Design review of a nanobody against a DUF465 domain-containing protein

The target is a DUF465 domain-containing protein from Rhodobacterales, possibly a single domain of it.

Target sequence: MKHSVLDRVASISARVAALNRRKADLEEEIAAEELRPAPDGLRLRQLKARKLRIRDQLARYDGVLRTLKPLAGHAAARRGGLA

Starting nanobody, numbered sequentially along the chain rather than by an antibody scheme: DVQLVESGGGLVHPGGSLRLSCAASGRTSNIRTMGWFRQAPGKDREFVAAIFRRIGATYYADSVQGRFTISRDNDKNSVYLQMNSLKPEDTAVYYCAATDTLYGPRDPEKYPYWGRGTQVTVSS

Co-folded model of the target and the binder:
């Protein structure tokens, strides 16, 4: 069975959603640590580094989606033409 | 646009307990923090408790620490306030509030969304 460009866009979009959820969790962990009476600076640096890595991953997926979405429009049109 | 509906208020004797509920509806996907505030007659609104939606970190006013517990049920878009060992000083209208920020959970000015409030009266 062949995988369409539509399936690739859906898969990447799901990965983006998961990364955004992880980023949101990290944002809460960072905020909670900053609100503690004696915040742990090492933990904050580690959490912020993980958030930055997710930001970079999201930027890469955004680039891939910008390339794939026009192709998905062509694939959808060809799928309709197969009918 | 977020709507908040409180319930569970009432009259209770000192030392008693009440459980408040707040259901959120509408465009709730951006809500990060929910909290409870209260206002006694002639006083400003004061912070009671707040909870972060995802990790569930909690914050309490000193006056309620150890007596009140905030919790959430994300599947129902709801938060709860369990109030134990109630005192006459706890008498107030209790408001549910929600915000899309994680900063300043104790600051009422950070909360754009408010319920209409529910009355809690602690009296002999």
């Amino acid at each position: 069975m062949k995988h369409s460009v539509l399936d690739r866009v859906a898969s990447i979009s799901a990965r983006v959603a998961a990364l955004n959820r992880r980023k949101a969790d990290l944002e809460e962990e960072i905020a909670a640590e900053e609100l503690r009476p004696a915040p742990d600076g090492l933990r904050l640096r580690q959490l912020k580094a993980r958030k930055l890595r997710i930001r970079d991953q999201l930027a890469r997926y955004d680039g891939v989606l910008r390339t794939l979405k026009p192709l998905a429009g062509h694939a959808a049109a060809r799928r309709g033409g197969l009918a | 646009d977020v709507q908040l509906v409180e319930s569970g208020g009432g009259l209770v004797h000192p030392g008693g307990s009440l459980r408040l509920s707040c259901a959120a509806s509408g465009r709730t996907s951006n809500i990060r923090t929910m909290g409870w505030f209260r206002q006694a007659p002639g006083k400003d609104r004061e912070f009671v408790a707040a909870i972060f939606r995802r990790i569930g970190a909690t914050y309490y006013a000193d006056s309620v620490q150890g007596r009140f517990t905030i919790s959430r049920d994300n599947d129902k878009n709801s938060v709860y306030l369990q109030m134990n060992s109630l005192k006459p000083e706890d008498t107030a209208v209790y408001y549910c509030a929600a915000t899309d920020t994680l900063y300043g959970p104790r600051d009422p000015e950070k909360y754009p969304y408010w319920g209409r409030g529910t009355q809690v009266t602690v009296s002999s």

All structures here are models, and every effect on binding is predicted from them rather than measured.

The first design takes the starting nanobody as its template and makes Phe52→Arg in CDR2. Predicted binding is much weaker. Phe52 rests against the target's Glu28, Ala31 and Ala32, whereas the arginine variant cannot be placed on the target with confidence. A positive charge might seem a good partner for Glu28, but the two alanines offer a nonpolar surface that probably suits the ring better.

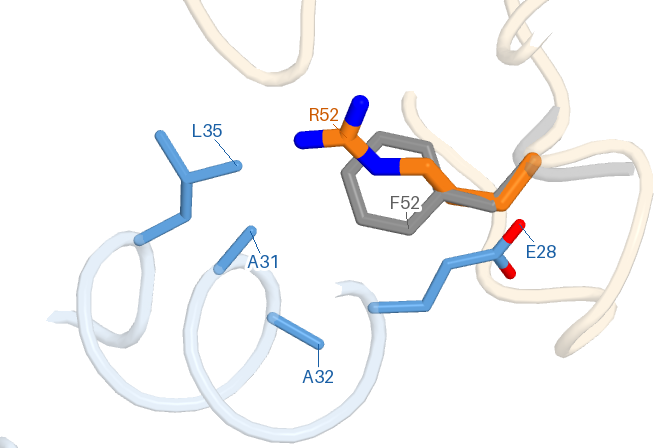
Phe52→Arg laid onto the template's pose, with the old side chain in gray, the new one in orange, and target residues Glu28, Ala31, Ala32 and Leu35 in blue. In every panel, a dashed line is a polar contact in that particular model; only those that persist from model to model count as bonds in the text.

With the opposite charge, Phe52→Asp, predicted binding is also much weaker. No reliable pose emerges, so any explanation rests on the old contacts. Aspartate is probably too short and polar to cover the target's alanines, and it would bring a negative charge close to Glu28.

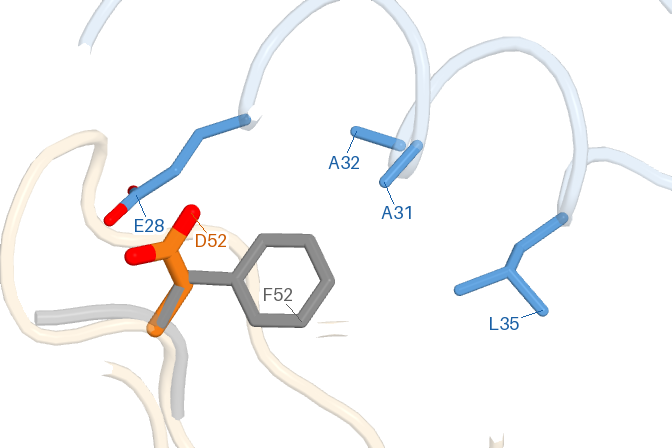
Phe52→Asp laid onto the template's pose, beside target residues Glu28, Ala31, Ala32 and Leu35.

Arg32→Lys, in CDR1, leaves predicted binding about the same. The arginine only grazes the target's Glu28, and the lysine makes similarly faint contact with Glu27 and Glu28. Both keep a positive charge at the edge of this acidic patch, which may be why the exchange matters so little. The template keeps Arg32.

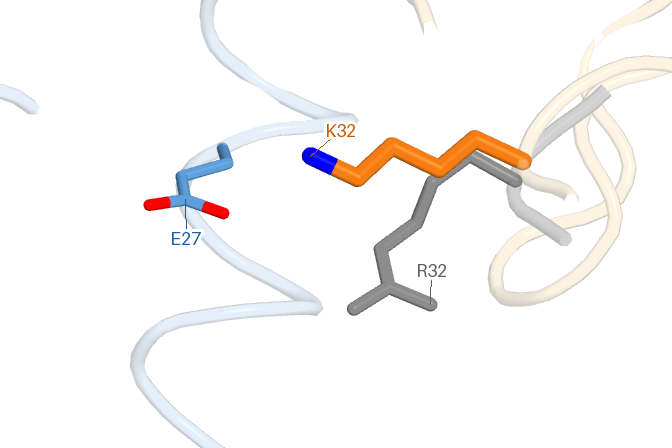
Arg32→Lys, shown with the target's Glu27.

The CDR3 mutation Leu102→Ile makes predicted binding much weaker. Leu102 lies against the target's Glu27, Glu28 and Ala31, and with isoleucine the complex has no dependable arrangement. The two side chains match in size and are both hydrophobic, so shape is the likely issue. Isoleucine branches next to the backbone, which could alter either the fit or the conformation of the loop.

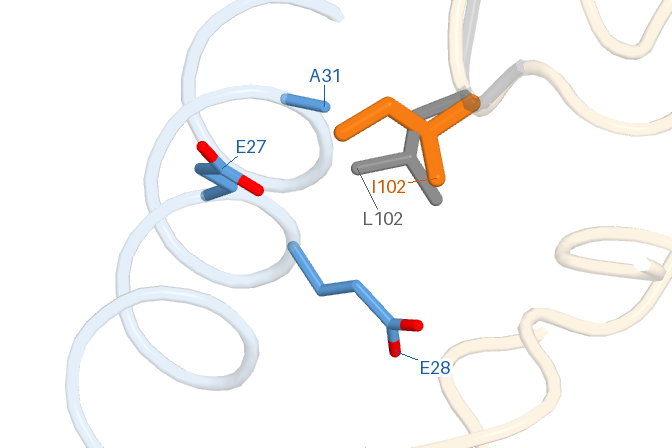
Leu102→Ile near target residues Glu27, Glu28 and Ala31.

Predicted binding is weaker for Phe52→Ser. The serine forms a hydrogen bond to the target's Glu28 but gives up the ring's packing against that residue, Ala31 and Ala32. Elsewhere, the nanobody's Tyr103 gains contact with the target's Ala31 and Glu34, including a hydrogen bond to the latter. These additions apparently do not make up for the missing ring.

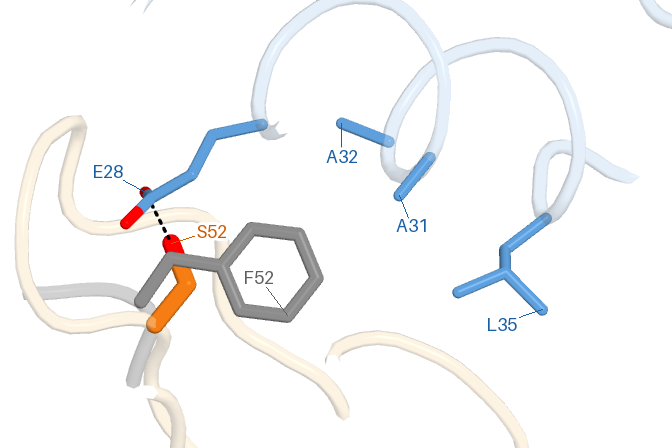
Phe52→Ser with the target's Glu28, Ala31, Ala32 and Leu35.

Phe52→Leu + Ala57→Asn, both in CDR2, gives weaker predicted binding than the template. Leu52 still meets the target's Glu28 but no longer covers Ala31 or Ala32. Asn57 sits against Ala32, which the alanine scarcely reaches, and the nanobody's Tyr103 again gains contact with Ala31 and a hydrogen bond to Glu34. Losing the ring is a plausible cause, given the other mutations at position 52, but the two effects cannot be separated here.

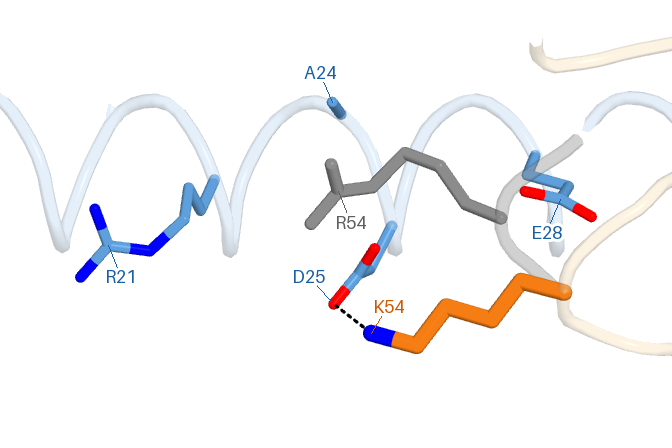
Arg54→Lys beside target residues Arg21, Ala24, Asp25 and Glu28.



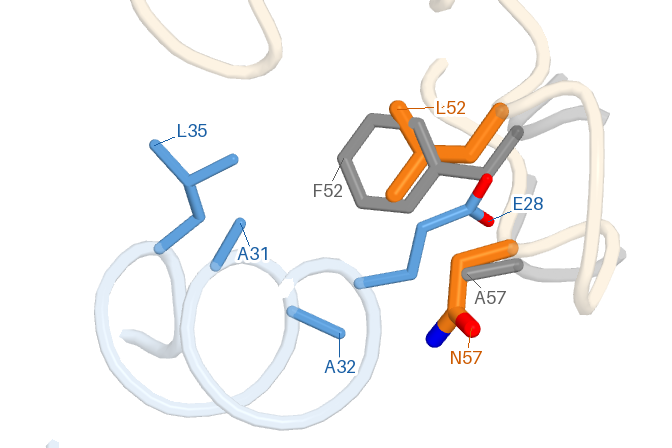
Phe52→Leu + Ala57→Asn with target residues Glu28, Ala31, Ala32 and Leu35.

In the design that precedes that pair, Arg54→Lys + Leu102→Phe, predicted binding is much weaker than the template's, and no trustworthy pose results. In the template, CDR2's Arg54 forms a salt bridge with the target's Asp25, hydrogen bonds to the backbone of Arg21, and lies along Arg21, Ala24 and Glu28, while its own backbone bonds to Glu28. Lysine keeps the charge but lacks arginine's flat, branched hydrogen-bonding group, and phenylalanine adds bulk where Leu102 meets Glu27, Glu28 and Ala31. Either or both could be responsible.

For Arg54→Glu + Gly56→Asn, in CDR2, predicted binding is again much weaker. The variant's position on the target is too uncertain to read contacts from. Glutamate would face the target's Asp25 with a like charge, probably turning a salt bridge into repulsion. Gly56 only brushes the target's Glu28, but replacing it could restrict the loop's backbone, so neither mutation can take the blame alone.

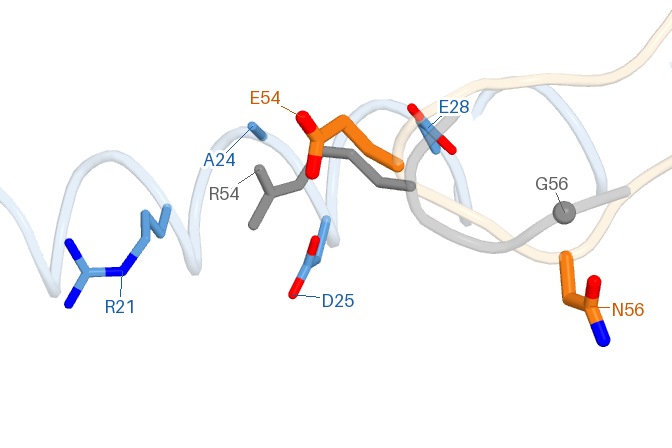
Arg54→Glu + Gly56→Asn laid onto the template's pose, with target residues Arg21, Ala24, Asp25 and Glu28.

Ala57→Ile + Tyr103→Asp, in CDR2 and CDR3 respectively, gives stronger predicted binding. Ile57 settles against the target's Ala32, where alanine makes only marginal contact. Position 103 stays peripheral, with tyrosine skimming the target's Glu34 and aspartate skimming Leu35. Nearby, the backbone of the nanobody's Arg53 gains a hydrogen bond to Glu28 and Ile55 reaches Asp25, while Arg54 loses its bond to the backbone of Arg21. Fuller nonpolar coverage of Ala32 is a reasonable explanation, although removing the tyrosine may also contribute. This design becomes the template, with both mutations carried forward.

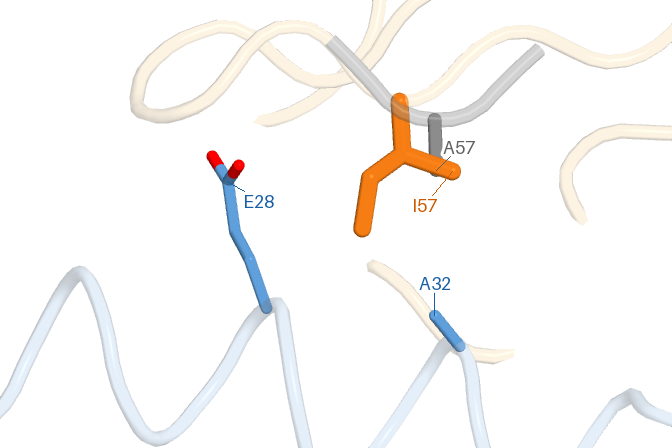
Ala57→Ile beside the target's Glu28 and Ala32.

Against the new template, Ile55→Asn in CDR2 weakens predicted binding. Ile55 spans the target's Asp25, Glu28 and Glu29, whereas asparagine contacts only Glu28. The backbone hydrogen bond from position 55 to Glu28 survives, but the one from the nanobody's Arg53 is lost. Acidic side chains have nonpolar carbons beneath their charged tips, and a hydrophobic residue probably covers these better than a small amide does.

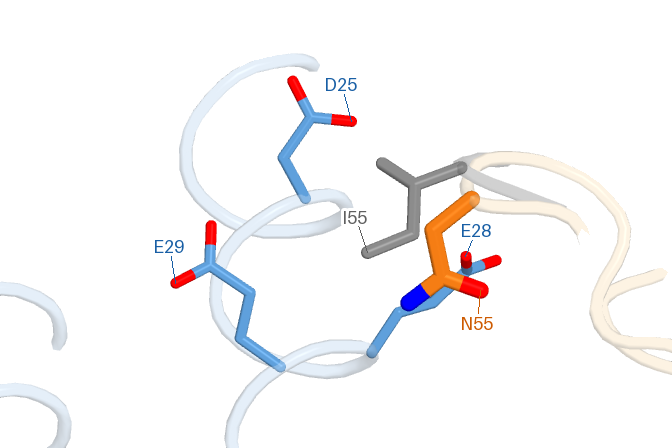
Ile55→Asn with target residues Asp25, Glu28 and Glu29.

The design carrying Ile57→Val + Leu102→Tyr is predicted to bind more weakly. Val57 still touches the target's Ala32, and Tyr102 keeps leucine's contacts with Glu27, Glu28 and Ala31 while adding a hydrogen bond to Glu28. The nanobody's Phe52 also reaches Leu35, and its Gly56 backbone bonds to Glu28. In exchange, the design loses the template's salt bridge from Arg32 to the target's Glu27, the Arg53 backbone bond to Glu28, and the contact of Ile55 with Asp25. The rearrangement seems to cost more than the new hydrogen bonds return, though each mutation's share is unknown.

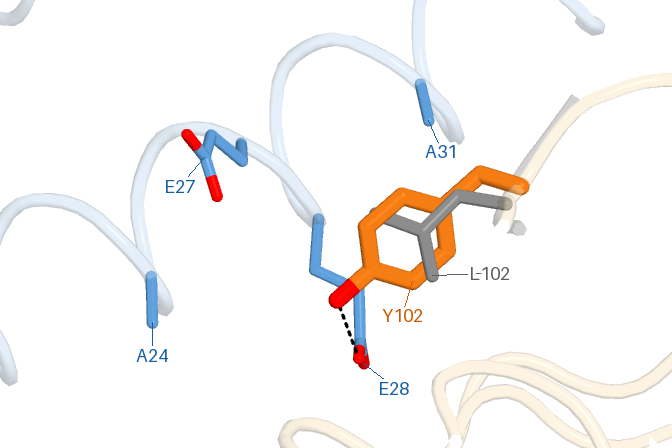
Leu102→Tyr among target residues Ala24, Glu27, Glu28 and Ala31.

With Ile55→Leu, predicted binding is stronger. Leucine retains the contacts with the target's Asp25, Glu28 and Glu29, along with the backbone hydrogen bond to Glu28, and the nanobody's Ile57 now leans on Glu28 as well. Moving the branch point away from the backbone may let the loop sit more snugly against the helix, although the contacts differ too little to be sure. Leu55 joins the template.

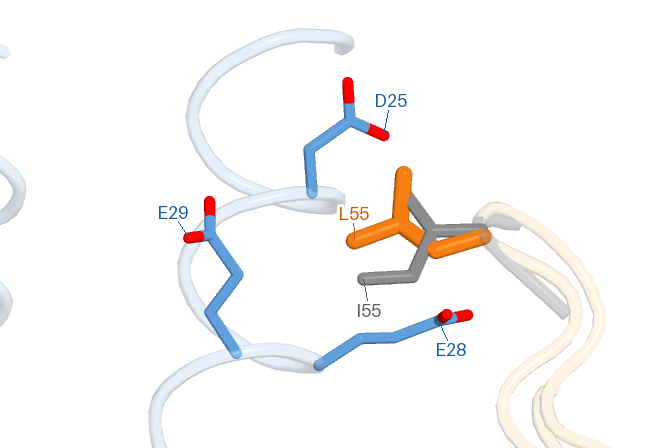
Ile55→Leu beside target residues Asp25, Glu28 and Glu29.

Leu102→His results in weaker predicted binding. Histidine touches the same target residues as leucine, namely Glu27, Glu28 and Ala31, but the salt bridge between the nanobody's Arg32 and Glu27 disappears. A flat, polar ring may fit this spot less well and disturb the neighboring charge pair.

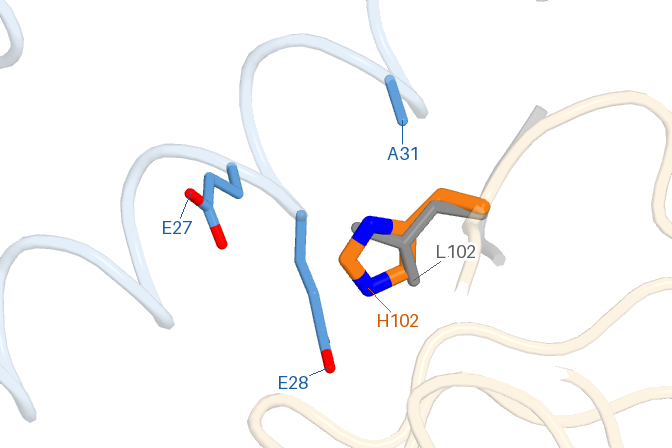
Leu102→His with the target's Glu27, Glu28 and Ala31.

Predicted binding is essentially unchanged by Asp103→Gly. Both residues make only glancing contact with the target's Leu35. The aspartate side chain therefore seems to add little, which suggests that the earlier gain from Ala57→Ile + Tyr103→Asp comes from the isoleucine, the removal of tyrosine, or both. Asp103 stays in the template.

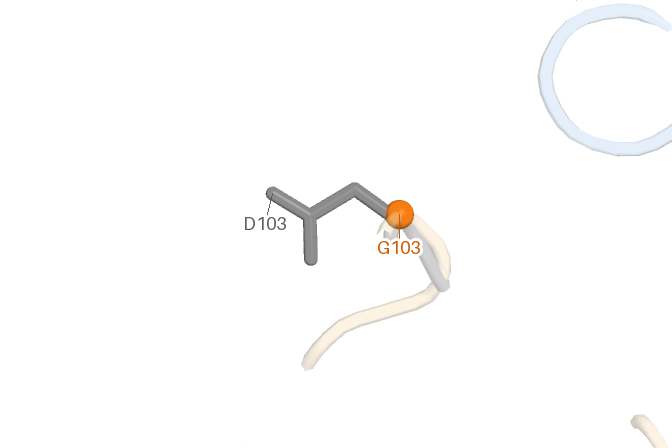
Asp103→Gly, with no target residue close enough to be drawn.

When Leu102→Phe is made on its own, predicted binding is much weaker. The ring still meets the target's Glu27, Glu28 and Ala31, and the differences appear in the nanobody's CDR2. There, Leu55 loses contact with Asp25 and Ile57 with Glu28, while Arg54 regains its hydrogen bond to the backbone of Arg21. The ring may shift how the nanobody sits on the helix, but these modest changes do not fully explain so large a loss.

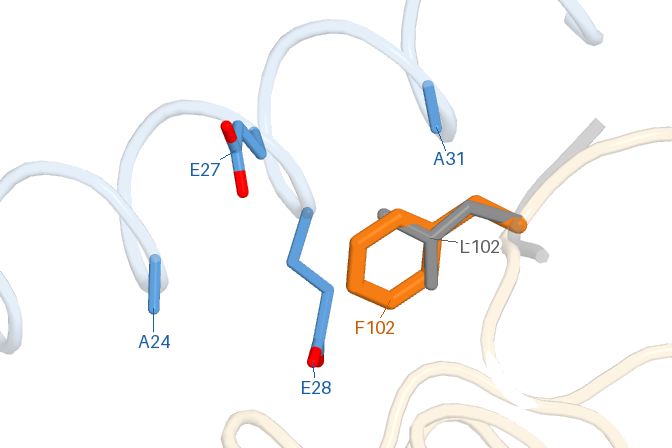
Leu102→Phe near target residues Ala24, Glu27, Glu28 and Ala31.

Arg53→His, in CDR2, has no clear effect on predicted binding. Either residue hydrogen bonds to the target's Glu28 through its backbone, which probably explains why the side chain can change. The template retains Arg53.

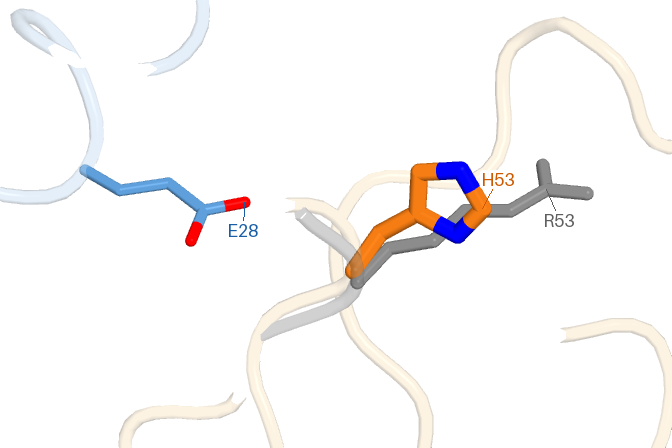
Arg53→His, shown with the target's Glu28.

Combining Phe52→Ile + Leu55→Ser makes predicted binding much weaker. No convincing pose is found for this design. In the template, these two residues together cover the target's Asp25, Glu28, Glu29, Ala31 and Ala32. Shrinking both probably removes much of CDR2's nonpolar contact, though their separate effects are unresolved.

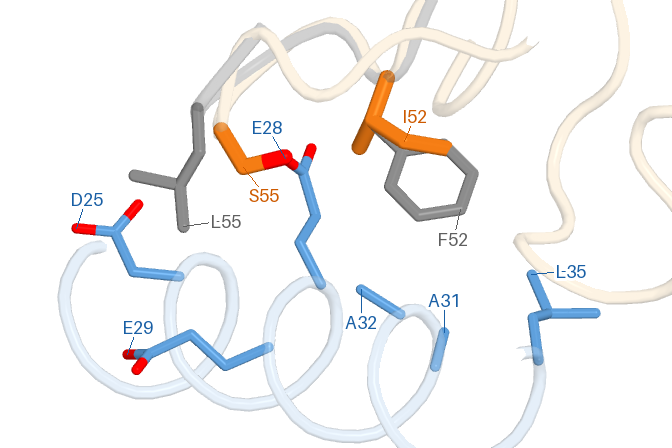
Phe52→Ile + Leu55→Ser laid onto the template's pose, with target residues Asp25, Glu28, Glu29, Ala31, Ala32 and Leu35.

The best design overall carries Ile55→Leu + Ala57→Ile + Tyr103→Asp. Its predicted binding is much stronger than that of the starting nanobody, and its interface is modeled with moderate confidence.

Final sequence: DVQLVESGGGLVHPGGSLRLSCAASGRTSNIRTMGWFRQAPGKDREFVAAIFRRLGITYYADSVQGRFTISRDNDKNSVYLQMNSLKPEDTAVYYCAATDTLDGPRDPEKYPYWGRGTQVTVSS

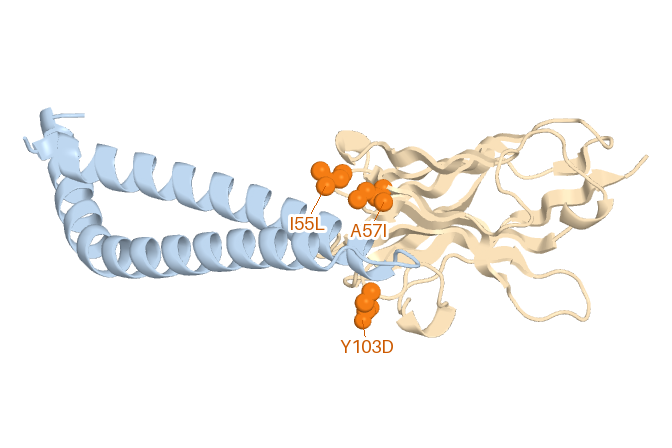
The whole final complex, with the target in pale blue, the nanobody in pale orange, and the side chains that differ from the start as orange spheres.

The predictions favor a binder that covers the target's helical face from Arg21 to Leu35 with well-fitted nonpolar side chains, even though much of that face is acidic. The target's Glu28 is the center, surrounded by side chains and hydrogen bonded by the backbone of nanobody residues 53 to 55. On the nanobody, the preferred arrangement has phenylalanine at 52 over Ala31 and Ala32, leucine at 55 across Asp25, Glu28 and Glu29, and leucine at 102 against Glu27, Glu28 and Ala31. Isoleucine at 57 adds coverage of Ala32, though its benefit is never tested alone.

Positive charges flank this core, with the nanobody's Arg54 paired to Asp25 and Arg32 to Glu27. Arg54 looks worth keeping, although both of its replacements come with a second mutation. The nanobody's Tyr59 and Pro105 contact Leu35 and remain untested, while lysine at 32, histidine at 53 and glycine at 103 are tolerated in the templates where they appear. The predictions argue against charged or smaller residues at 52, small polar residues at 55, and isoleucine or rings at 102. They also disfavor trading nonpolar fit for an extra hydrogen bond, or treating leucine and isoleucine as interchangeable.